# Reading a minibinder interface, mutation by mutation

The starting design was a 63-residue minibinder with three helices, and prediction could not settle on where it sat against its target, an NlpC/P60 domain-containing protein from Neisseriaceae. Every structure and binding outcome here was computed, not measured.

Target sequence: MANFKRFFSAALAAFCLMLSGAAQADDLENLIRLQAPQYEPAGGSGGSRPISRSDADDLIGSAMGLLGVAYRYGGSSARTGFDCSGFMQHIFSRSMQISLPRTSAEQARMGEYVSRSNLQPGDMVFFRTMGGGRISHVGLYIGNDRFIHAPRAGKRIEITSLNNKYWKAKYATARRVKKNDPSRFLN

Starting binder: MQYYFLIEAKELAEEARKGDKEAAQNLLIMYRYFKKYGLSYFAGYPKEFVEAVRKVFEDYFNQ

Backbone model:
């Protein structure tokens, strides 16, 4: 009698947690939908423009396919692992035919500055993780305050929140690379 | 190997079942991108891989 009541109470608590999870899922879904309208094409007119919605989707798709690949200091290969800037080189080369420089500090000088409040999926986000004010880390913004990166030794390519205490404190700047931006071909 | 998306999805689902809210949110993001872009993301992958990924998401979100 009492044991069954405890089981039912545990099941109700688990059910309530499931409902809480569903509410969190709805909030994230709403945020994703709000981001989607922000990425409507600026139009097909000529001139320099940011990474298109299709280009950002392809870039994020490439990044998503590499989730779980091991971090490797100095790494630049899916087979052996990536470091943060090597991961970015790989996805931009494969999806955008853009040759990024080797280091995160060099990558932080490409494209145009993007304020934290104007981030769009496909933007590069940069961090100072080693002190001294130098850019030392990079990832790919994917919307909803999330980015994909190769974080450090012992970790794998993962999705991380910009609101995580460590990454929020280390956040430095963001950049948007355009297909027609001369800086995208820096060698 | 080349199936790291599946491995990451499985690991996030396991951590999310333990109550890790960040893992659950990341898993949801992966799921929505998989639904929206799965055919283009994994066009060169075996059907078994795509089905295994779908099963991880369905086991977590539809139970």
């Amino acid at each position: 009698m009492a044991n069954f009541k405890r089981f039912f109470s545990a099941a109700l608590a688990a059910f309530c947690l499931m409902l809480s999870g569903a509410a969190q899922a709805d909030d994230l879904e709403n945020l994703i939908r709000l981001q989607a309208p922000q990425y409507e094409p600026a139009g097909g007119s000529g001139g320099s423009r940011p990474i298109s919605r299709s280009d950002a989707d392809d870039l994020i798709g490439s990044a998503m396919g590499l989730l779980g690949v091991a971090y490797r200091y100095g790494g630049s290969s899916a087979r052996t692992g990536f470091d943060c800037s090597g991961f970015m080189q790989h996805i931009f080369s494969r999806s955008m035919q853009i040759s990024l420089p080797r280091t995160s500090a060099e990558q932080a000088r490409m494209g145009e500055y993007v304020s934290r409040s104007n981030l769009q999926p496909g933007d590069m986000v940069f961090f100072r993780t080693m002190g001294g004010g130098r850019i030392s880390h990079v990832g790919l913004y994917i919307g909803n305050d999330r980015f994909i990166h190769a974080p450090r030794a012992g970790k794998r390519i993962e999705i991380t929140s910009l609101n995580n205490k460590y990454w929020k404190a280390k956040y430095a700047t963001a950049r948007r690379v355009k297909k027609n931006d001369p800086s995208r071909f820096l060698n | 190997m080349q199936y790291y998306f599946l491995i990451e999805a499985k690991e996030l689902a396991e951590e999310a079942r333990k109550g890790d809210k960040e893992a659950a949110q990341n898993l949801l993001i992966m799921y929505r991108y998989f639904k929206k872009y799965g055919l283009s993301y994994f066009a060169g992958y075996p059907k078994e891989f795509v089905e295994a990924v779908r099963k991880v998401f369905e086991d977590y979100f539809n139970q």

Each step mutated the parent sequence, meaning the best binder so far, and was judged against it.

## Step 1: Glu8→Tyr

Glu8 lay in the binder's first helix and, without a reliable pose, had no contacts to assign. According to the prediction, the Glu8→Tyr variant bound better than the start, and it became the parent sequence.

The tyrosine packed against target Leu67, Glu158 and Ile159 and hydrogen-bonded to the Ile159 backbone. Its ring and hydroxyl probably suited this partly greasy site better than a negative charge beside target Glu158.

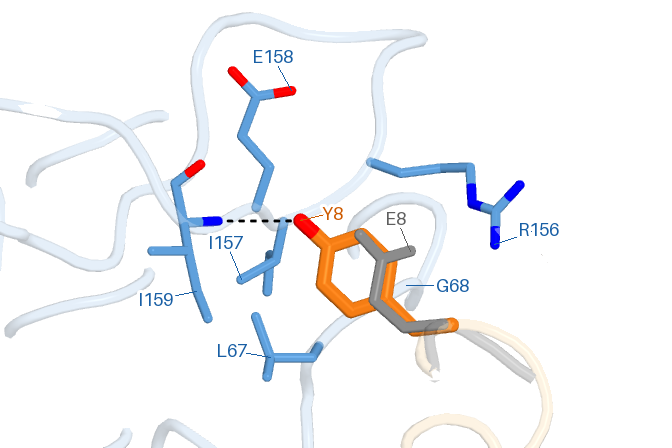
Glu8→Tyr near target Leu67, Glu158 and Ile159, with the old side chain gray, the new one orange and target residues blue. Throughout, dashed lines are the polar contacts of just the one model drawn; the text goes by what most predictions agree on, which may be fewer bonds.

## Step 2: Gly44→Ile

Gly44, in a binder loop, had no consistent contact with the target. Per the model, Gly44→Ile probably left recognition intact, and the parent sequence stayed.

The isoleucine reached target Leu31. As the pose shifted, binder Lys36 and Tyr37 gained polar contacts with target Asp57, while binder Phe5 lost its packing against target Leu67. Gains and losses may have cancelled.

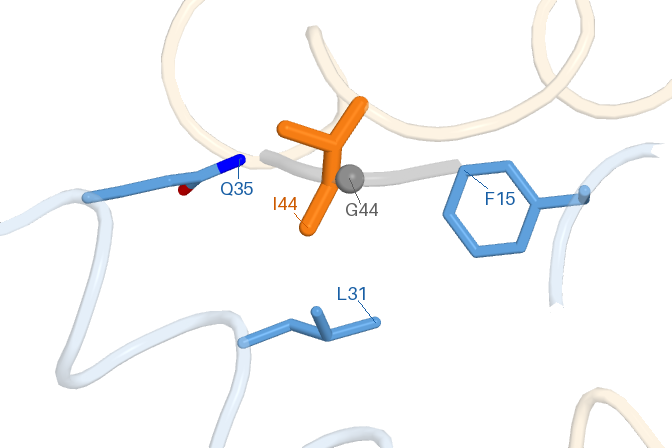
Gly44→Ile with target Phe15, Leu31 and Gln35.

## Step 3: Phe5→Ile

Phe5, in the binder's first helix, rested against target Met64 and Leu67. The Phe5→Ile variant showed better predicted binding and was carried forward.

In a shifted pose, the isoleucine's backbone hydrogen-bonded to that of target Leu67, and binder Met30 gained contact with target Met64. Neither contact used the new side chain, so the benefit may have come from how the binder settled.

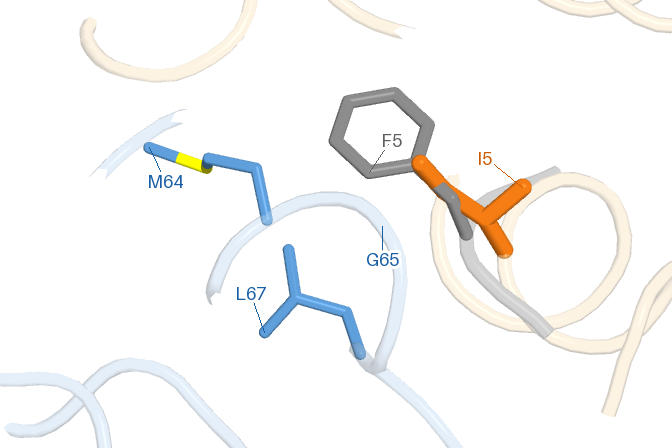
Phe5→Ile beside target Met64, Gly65 and Leu67.

## Step 4: Tyr37→Trp

Tyr37, in the binder's second helix, lay against target Arg53 and Asp57 and hydrogen-bonded to the latter. I'd call Tyr37→Trp neutral for predicted binding, and it was not kept.

The pose moved, and tryptophan touched both residues plus target Gly61, without the hydrogen bond. Its broader ring perhaps made up for that loss.

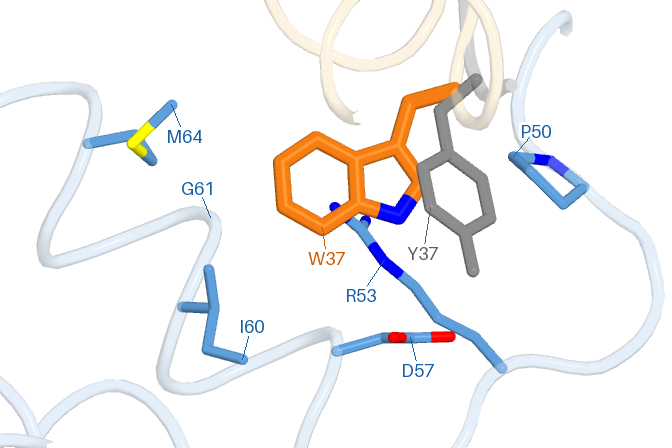
Tyr37→Trp with target Arg53, Asp57 and Gly61.

## Step 5: Tyr8→Ile, Phe42→Ser and Glu48→Leu

Binder Tyr8 touched target Leu67, Gly68 and Glu158 and bonded to the Ile159 backbone. Phe42, in the binder's second helix, had no lasting contact, while Glu48, in its third, touched target Leu31. According to the prediction, this variant bound far worse, and it was dropped.

No reliable pose remained. Losing the tyrosine's ring and hydroxyl was a plausible cause, though the mutations were not tested separately.

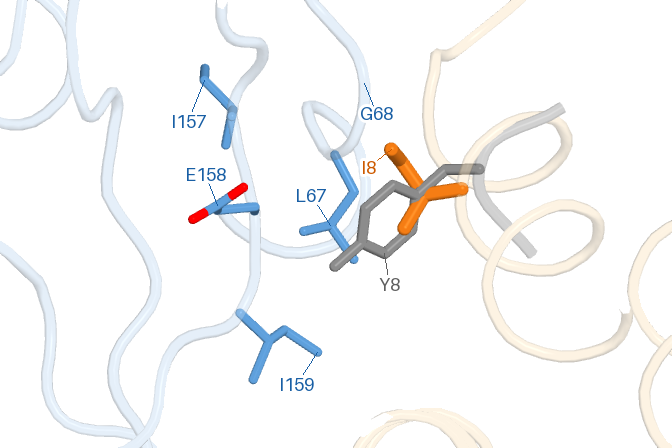
Tyr8→Ile with target Leu67, Glu158 and Ile159.

## Step 6: Met1→Tyr, Tyr8→Asn and Asn26→Trp

Met1, at the binder's tip, had no regular partner. Binder Tyr8 and second-helix Asn26 both hydrogen-bonded to the backbone of target Ile159, and Asn26 also bonded to target Arg146. Per the model, the trio probably impaired recognition severely, so the parent sequence stood.

The binder could not be placed with confidence. Asparagine may have been too short to replace tyrosine, or tryptophan too bulky for position 26.

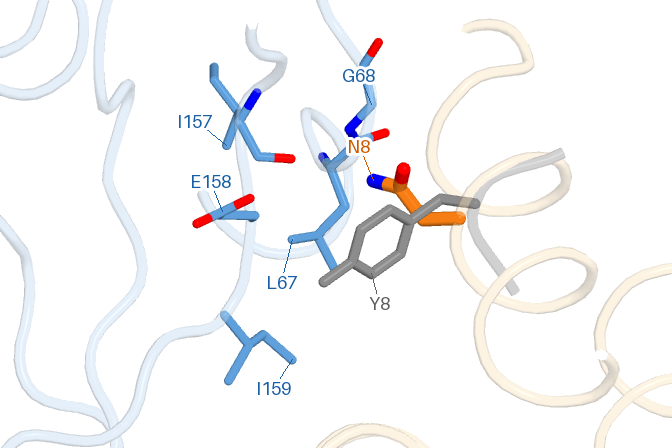
Tyr8→Asn with target Leu67, Gly68 and Ile159.

## Step 7: Gln2→Asn

Gln2, in the binder's opening loop, made no persistent contact. The Gln2→Asn variant showed essentially unchanged predicted binding and was set aside.

In a different pose, the shorter amide hydrogen-bonded to the backbones of target Gly65 and Leu67 and touched Val69. The contacts did not explain why this brought no gain.

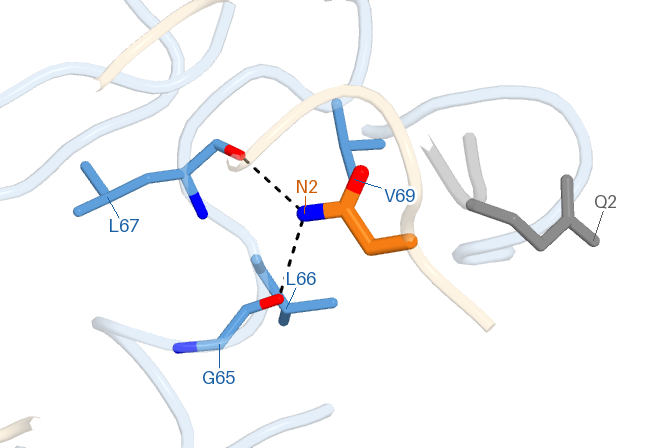
Gln2→Asn beside target Gly65, Leu67 and Val69.

## Step 8: Met30→Asn, Tyr37→His and Phe42→Tyr

All three sat in the binder's second helix. Met30 nestled against target Met64, Leu67 and Ile159, binder Tyr37 met target Arg53 and Asp57, and binder Phe42 had no stable partner. I'd call this combination a heavy loser for predicted binding, and it was discarded.

No dependable pose emerged. Putting polar asparagine against three hydrophobic side chains was a likely cost, although the other mutations could have contributed.

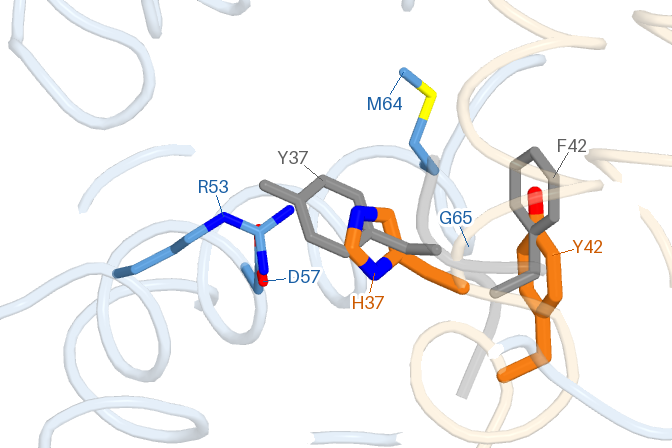
Tyr37→His and Phe42→Tyr with target Arg53, Asp57, Met64 and Gly65.

## Step 9: Tyr33→Trp

Tyr33, in the binder's second helix, packed against target Ile60 and Met64 and hydrogen-bonded to the Ile142 backbone. According to the prediction, the Tyr33→Trp variant bound about as well as the parent sequence, which stayed.

Tryptophan covered target Gly61 and Met64, but the pose shifted and binder Met30 and Tyr41 lost touch with Met64. The larger ring seemed to trade one set of contacts for another.

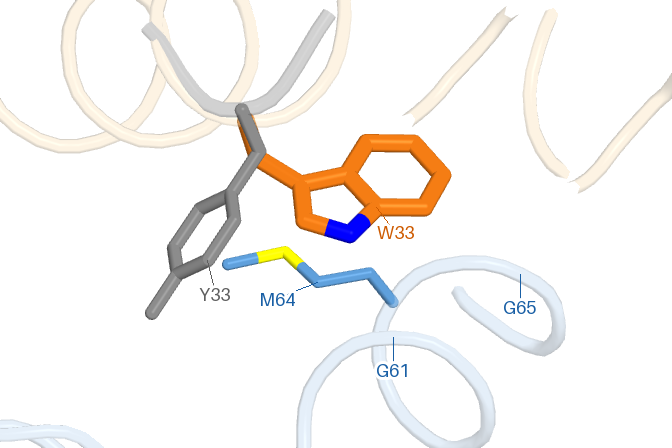
Tyr33→Trp with target Gly61, Met64 and Gly65.

## Step 10: Tyr33→Arg

The same binder tyrosine, lying against target Ile60 and Met64, next became arginine. Per the model, Tyr33→Arg probably impaired recognition sharply, and it was rejected.

This mutation alone left the binder without a convincing pose. A flexible, charged side chain was presumably a poor replacement for a ring on this hydrophobic surface.

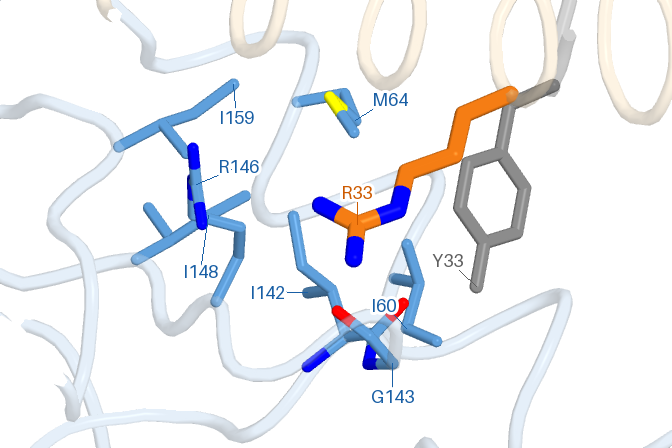
Tyr33→Arg with target Ile60, Met64 and Ile142.

## Step 11: Tyr8→Leu, Tyr37→Lys and Lys47→Leu

Binder Tyr8 bridged target Leu67 and Ile159, binder Tyr37 met target Arg53 and Asp57, and Lys47, in the binder's third helix, had no sustained contact. The variant showed much poorer predicted binding and went no further.

Its placement was uncertain. Leucine could offer greasy packing but no side-chain hydrogen bond, making position 8 a reasonable, if unproven, suspect.

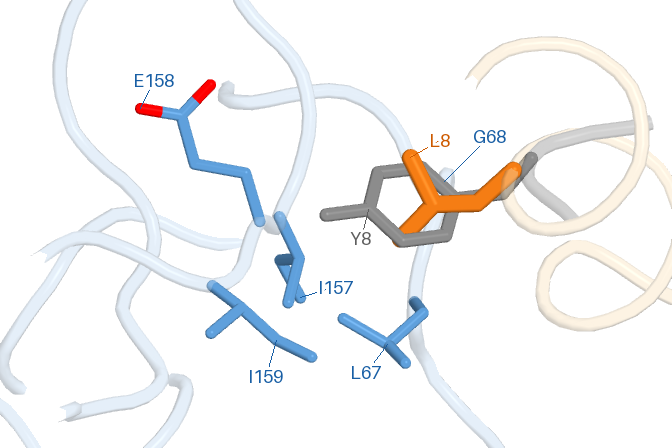
Tyr8→Leu with target Leu67, Glu158 and Ile159.

## Step 12: Tyr3→Gln, Glu22→Phe and Lys55→Asn

Tyr3 and Lys55, in the binder's first and third helices, had no steady partners, and Glu22, in its second, only grazed target Arg146 and Ser161. I'd call this set a loser for predicted binding by a wide margin, and it was not kept.

The pose changed, yet phenylalanine brushed the same residues and the other two positions stayed unengaged. These contacts did not explain the drop.

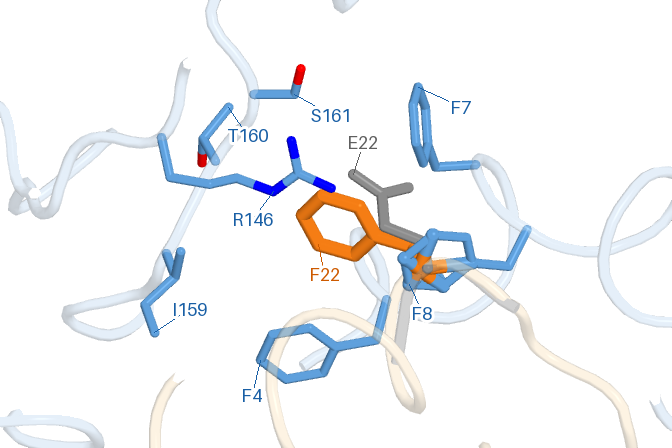
Glu22→Phe with target Arg146, Ile159 and Ser161.

## Step 13: Gln2→Asn, Tyr4→Gly and Tyr37→Lys

Binder Gln2 had no fixed contact, Tyr4 in the binder's first helix leaned on target Gly68 and Val69, and binder Tyr37 met target Arg53 and Asp57. According to the prediction, this variant bound far better, and it became the parent sequence.

Binder Asn2 bonded to the target backbone as in step 7, Gly4 only skimmed the surface, and Lys37 had no lasting contact. As the pose shifted, binder Ile7, Leu28 and Ile29 gained packing against target Arg156, Leu28 and Ile159, respectively, while binder Asn26, Met30 and Tyr33 gave up some interactions. Removing bulky rings may have let the binder reseat itself, but no single mutation could be credited.

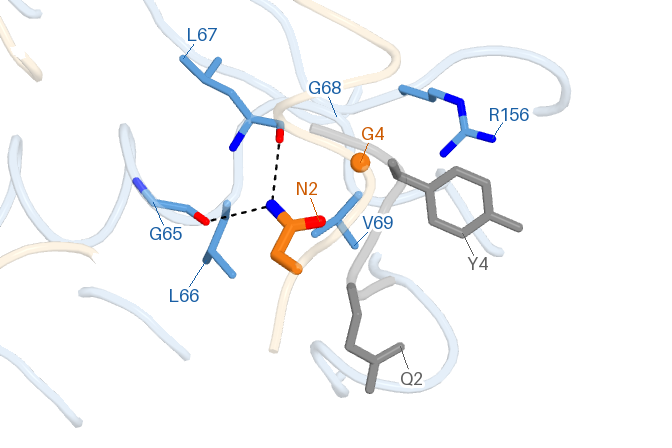
Tyr4→Gly and Gln2→Asn with target Gly65, Leu67, Gly68 and Val69.

## Step 14: Ile5→Phe, Gln25→Ile and Tyr33→Trp

Binder Ile5 touched target Gly65 and shared a backbone hydrogen bond with Leu67. In the binder's second helix, Gln25 bonded to target Arg146, and Tyr33 lay on target Met64. Per the model, these mutations probably enhanced recognition, and all were carried forward.

Binder Phe5 kept the backbone bond and packed against target Leu67. The new isoleucine met target Leu31 and Arg146, and the tryptophan spread across target Gly61, Met64 and Gly65. The pose shifted, restoring binder Asn26's bond to target Arg146 and bringing binder Ile29 onto target Met64, at the cost of binder Ile7's packing and Tyr41's hydrogen bonds.

Broader hydrophobic coverage may explain the gain. Phenylalanine had lost to isoleucine in step 3 and tryptophan had been neutral in step 9, so either context mattered or Gln25→Ile carried them.

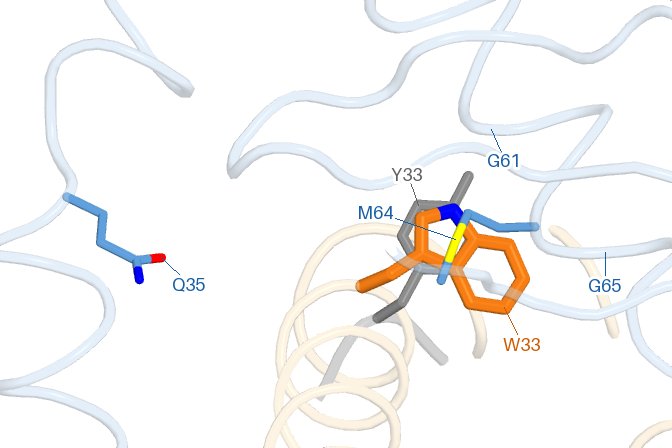
Tyr33→Trp with target Gln35, Gly61, Met64 and Gly65.

## Step 15: Asn2→Asp, Glu22→Asp and Asn26→Asp

Binder Asn2 bonded to the backbones of target Gly65 and Leu67, binder Glu22 formed a salt bridge with target Arg146, and binder Asn26 bonded to that arginine and the target Ile159 backbone. The variant showed poorer predicted binding, so the parent sequence stayed.

Binder Asp22 and Asp26 both formed salt bridges with the arginine, but positions 2 and 26 lost their bonds to the target backbone. Asparagine can donate a hydrogen bond to a backbone carbonyl and charged aspartate cannot, which probably outweighed the added attraction.

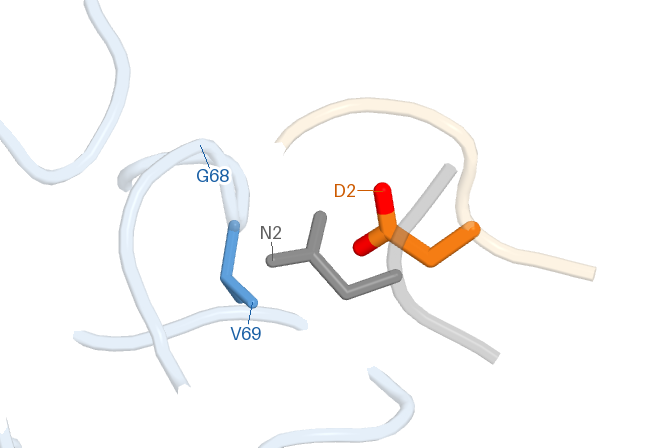
Asn2→Asp beside target Gly68 and Val69.

## Step 16: Leu28→Tyr

Leu28, in the binder's second helix, packed against the target's own Leu28 and Ile32. I'd call Leu28→Tyr neutral for predicted binding, and leucine stayed.

Tyrosine kept those contacts, reached target Ala25 and Glu29, and hydrogen-bonded to the glutamate. That bond may have merely replaced bonds to water.

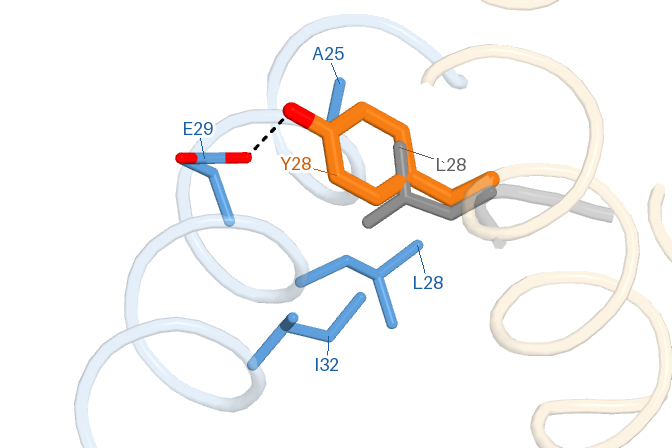
Binder Leu28→Tyr with target Ala25, Leu28, Glu29 and Ile32.

## Step 17: Gly4→Tyr, Tyr8→Trp and Trp33→Leu

Binder Gly4 lightly brushed target Leu67, Gly68 and Arg156. Binder Tyr8 engaged target Leu67, Glu158 and Ile159, and binder Trp33 covered target Gly61, Met64 and Gly65. According to the prediction, this variant bound far worse, and it was dropped.

No trustworthy pose was found. Crowding at positions 4 and 8 or thinner packing at 33 could each have been responsible.

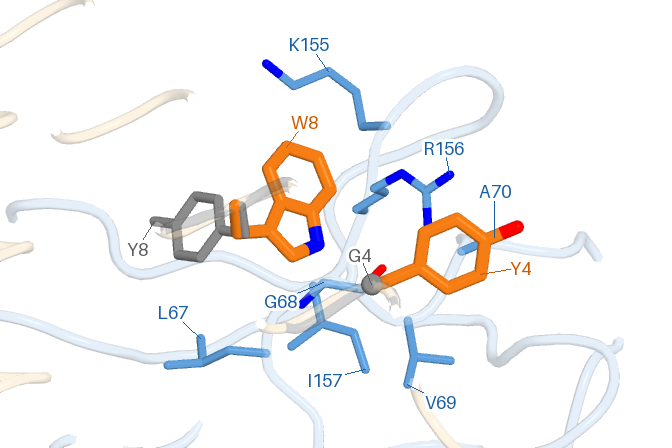
Tyr8→Trp and Gly4→Tyr with target Leu67, Gly68, Val69 and Arg156.

## What this target wants from a binder

The best design came from step 14, with a confidently modelled interface and far better predicted binding than the start. It carried Gln2→Asn, Tyr4→Gly, Glu8→Tyr, Gln25→Ile, Tyr33→Trp and Tyr37→Lys, with position 5 back at phenylalanine.

Final binder: MNYGFLIYAKELAEEARKGDKEAAINLLIMYRWFKKKGLSYFAGYPKEFVEAVRKVFEDYFNQ

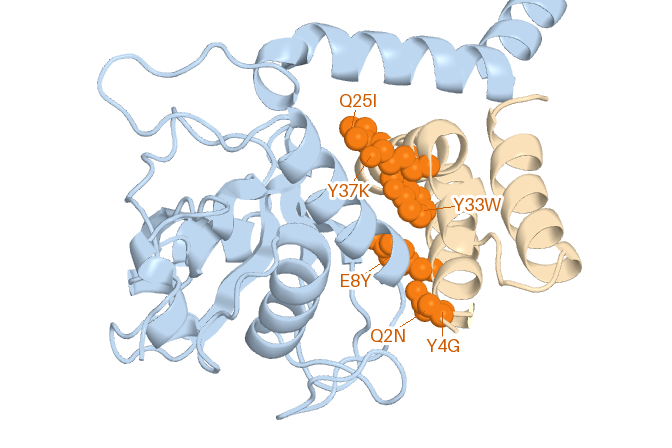
The final complex, with the target pale blue, the binder pale orange and side chains that differ from the start as orange spheres.

The predictions favored hydrogen bonds to the target's backbone, flanked by hydrophobic packing. Tyrosine at binder position 8 had the clearest support: it helped on its own, and every variant replacing it lost its pose, though always alongside other mutations. Asparagines at binder positions 2 and 26 supplied further bonds to the target backbone, binder Phe5 paired its backbone with that of target Leu67, and binder Glu22 offered a negative charge to target Arg146.

For packing, the favored design set binder Ile29, Met30 and an aromatic ring at 33 around target Met64, with binder Tyr41 against target Gly65. Binder Ala24, Ile25 and Leu28 met the target helix bearing Leu28, Leu31 and Ile32, while binder Tyr60 and Phe61 reached target Gln24 and Ala25. Binder positions 4 and 37 did not need their rings.

The predictions argued directly against arginine at binder position 33. Less directly, through combined mutations, they argued against replacing Tyr8, making position 30 polar, or exchanging the backbone-binding asparagines for aspartates.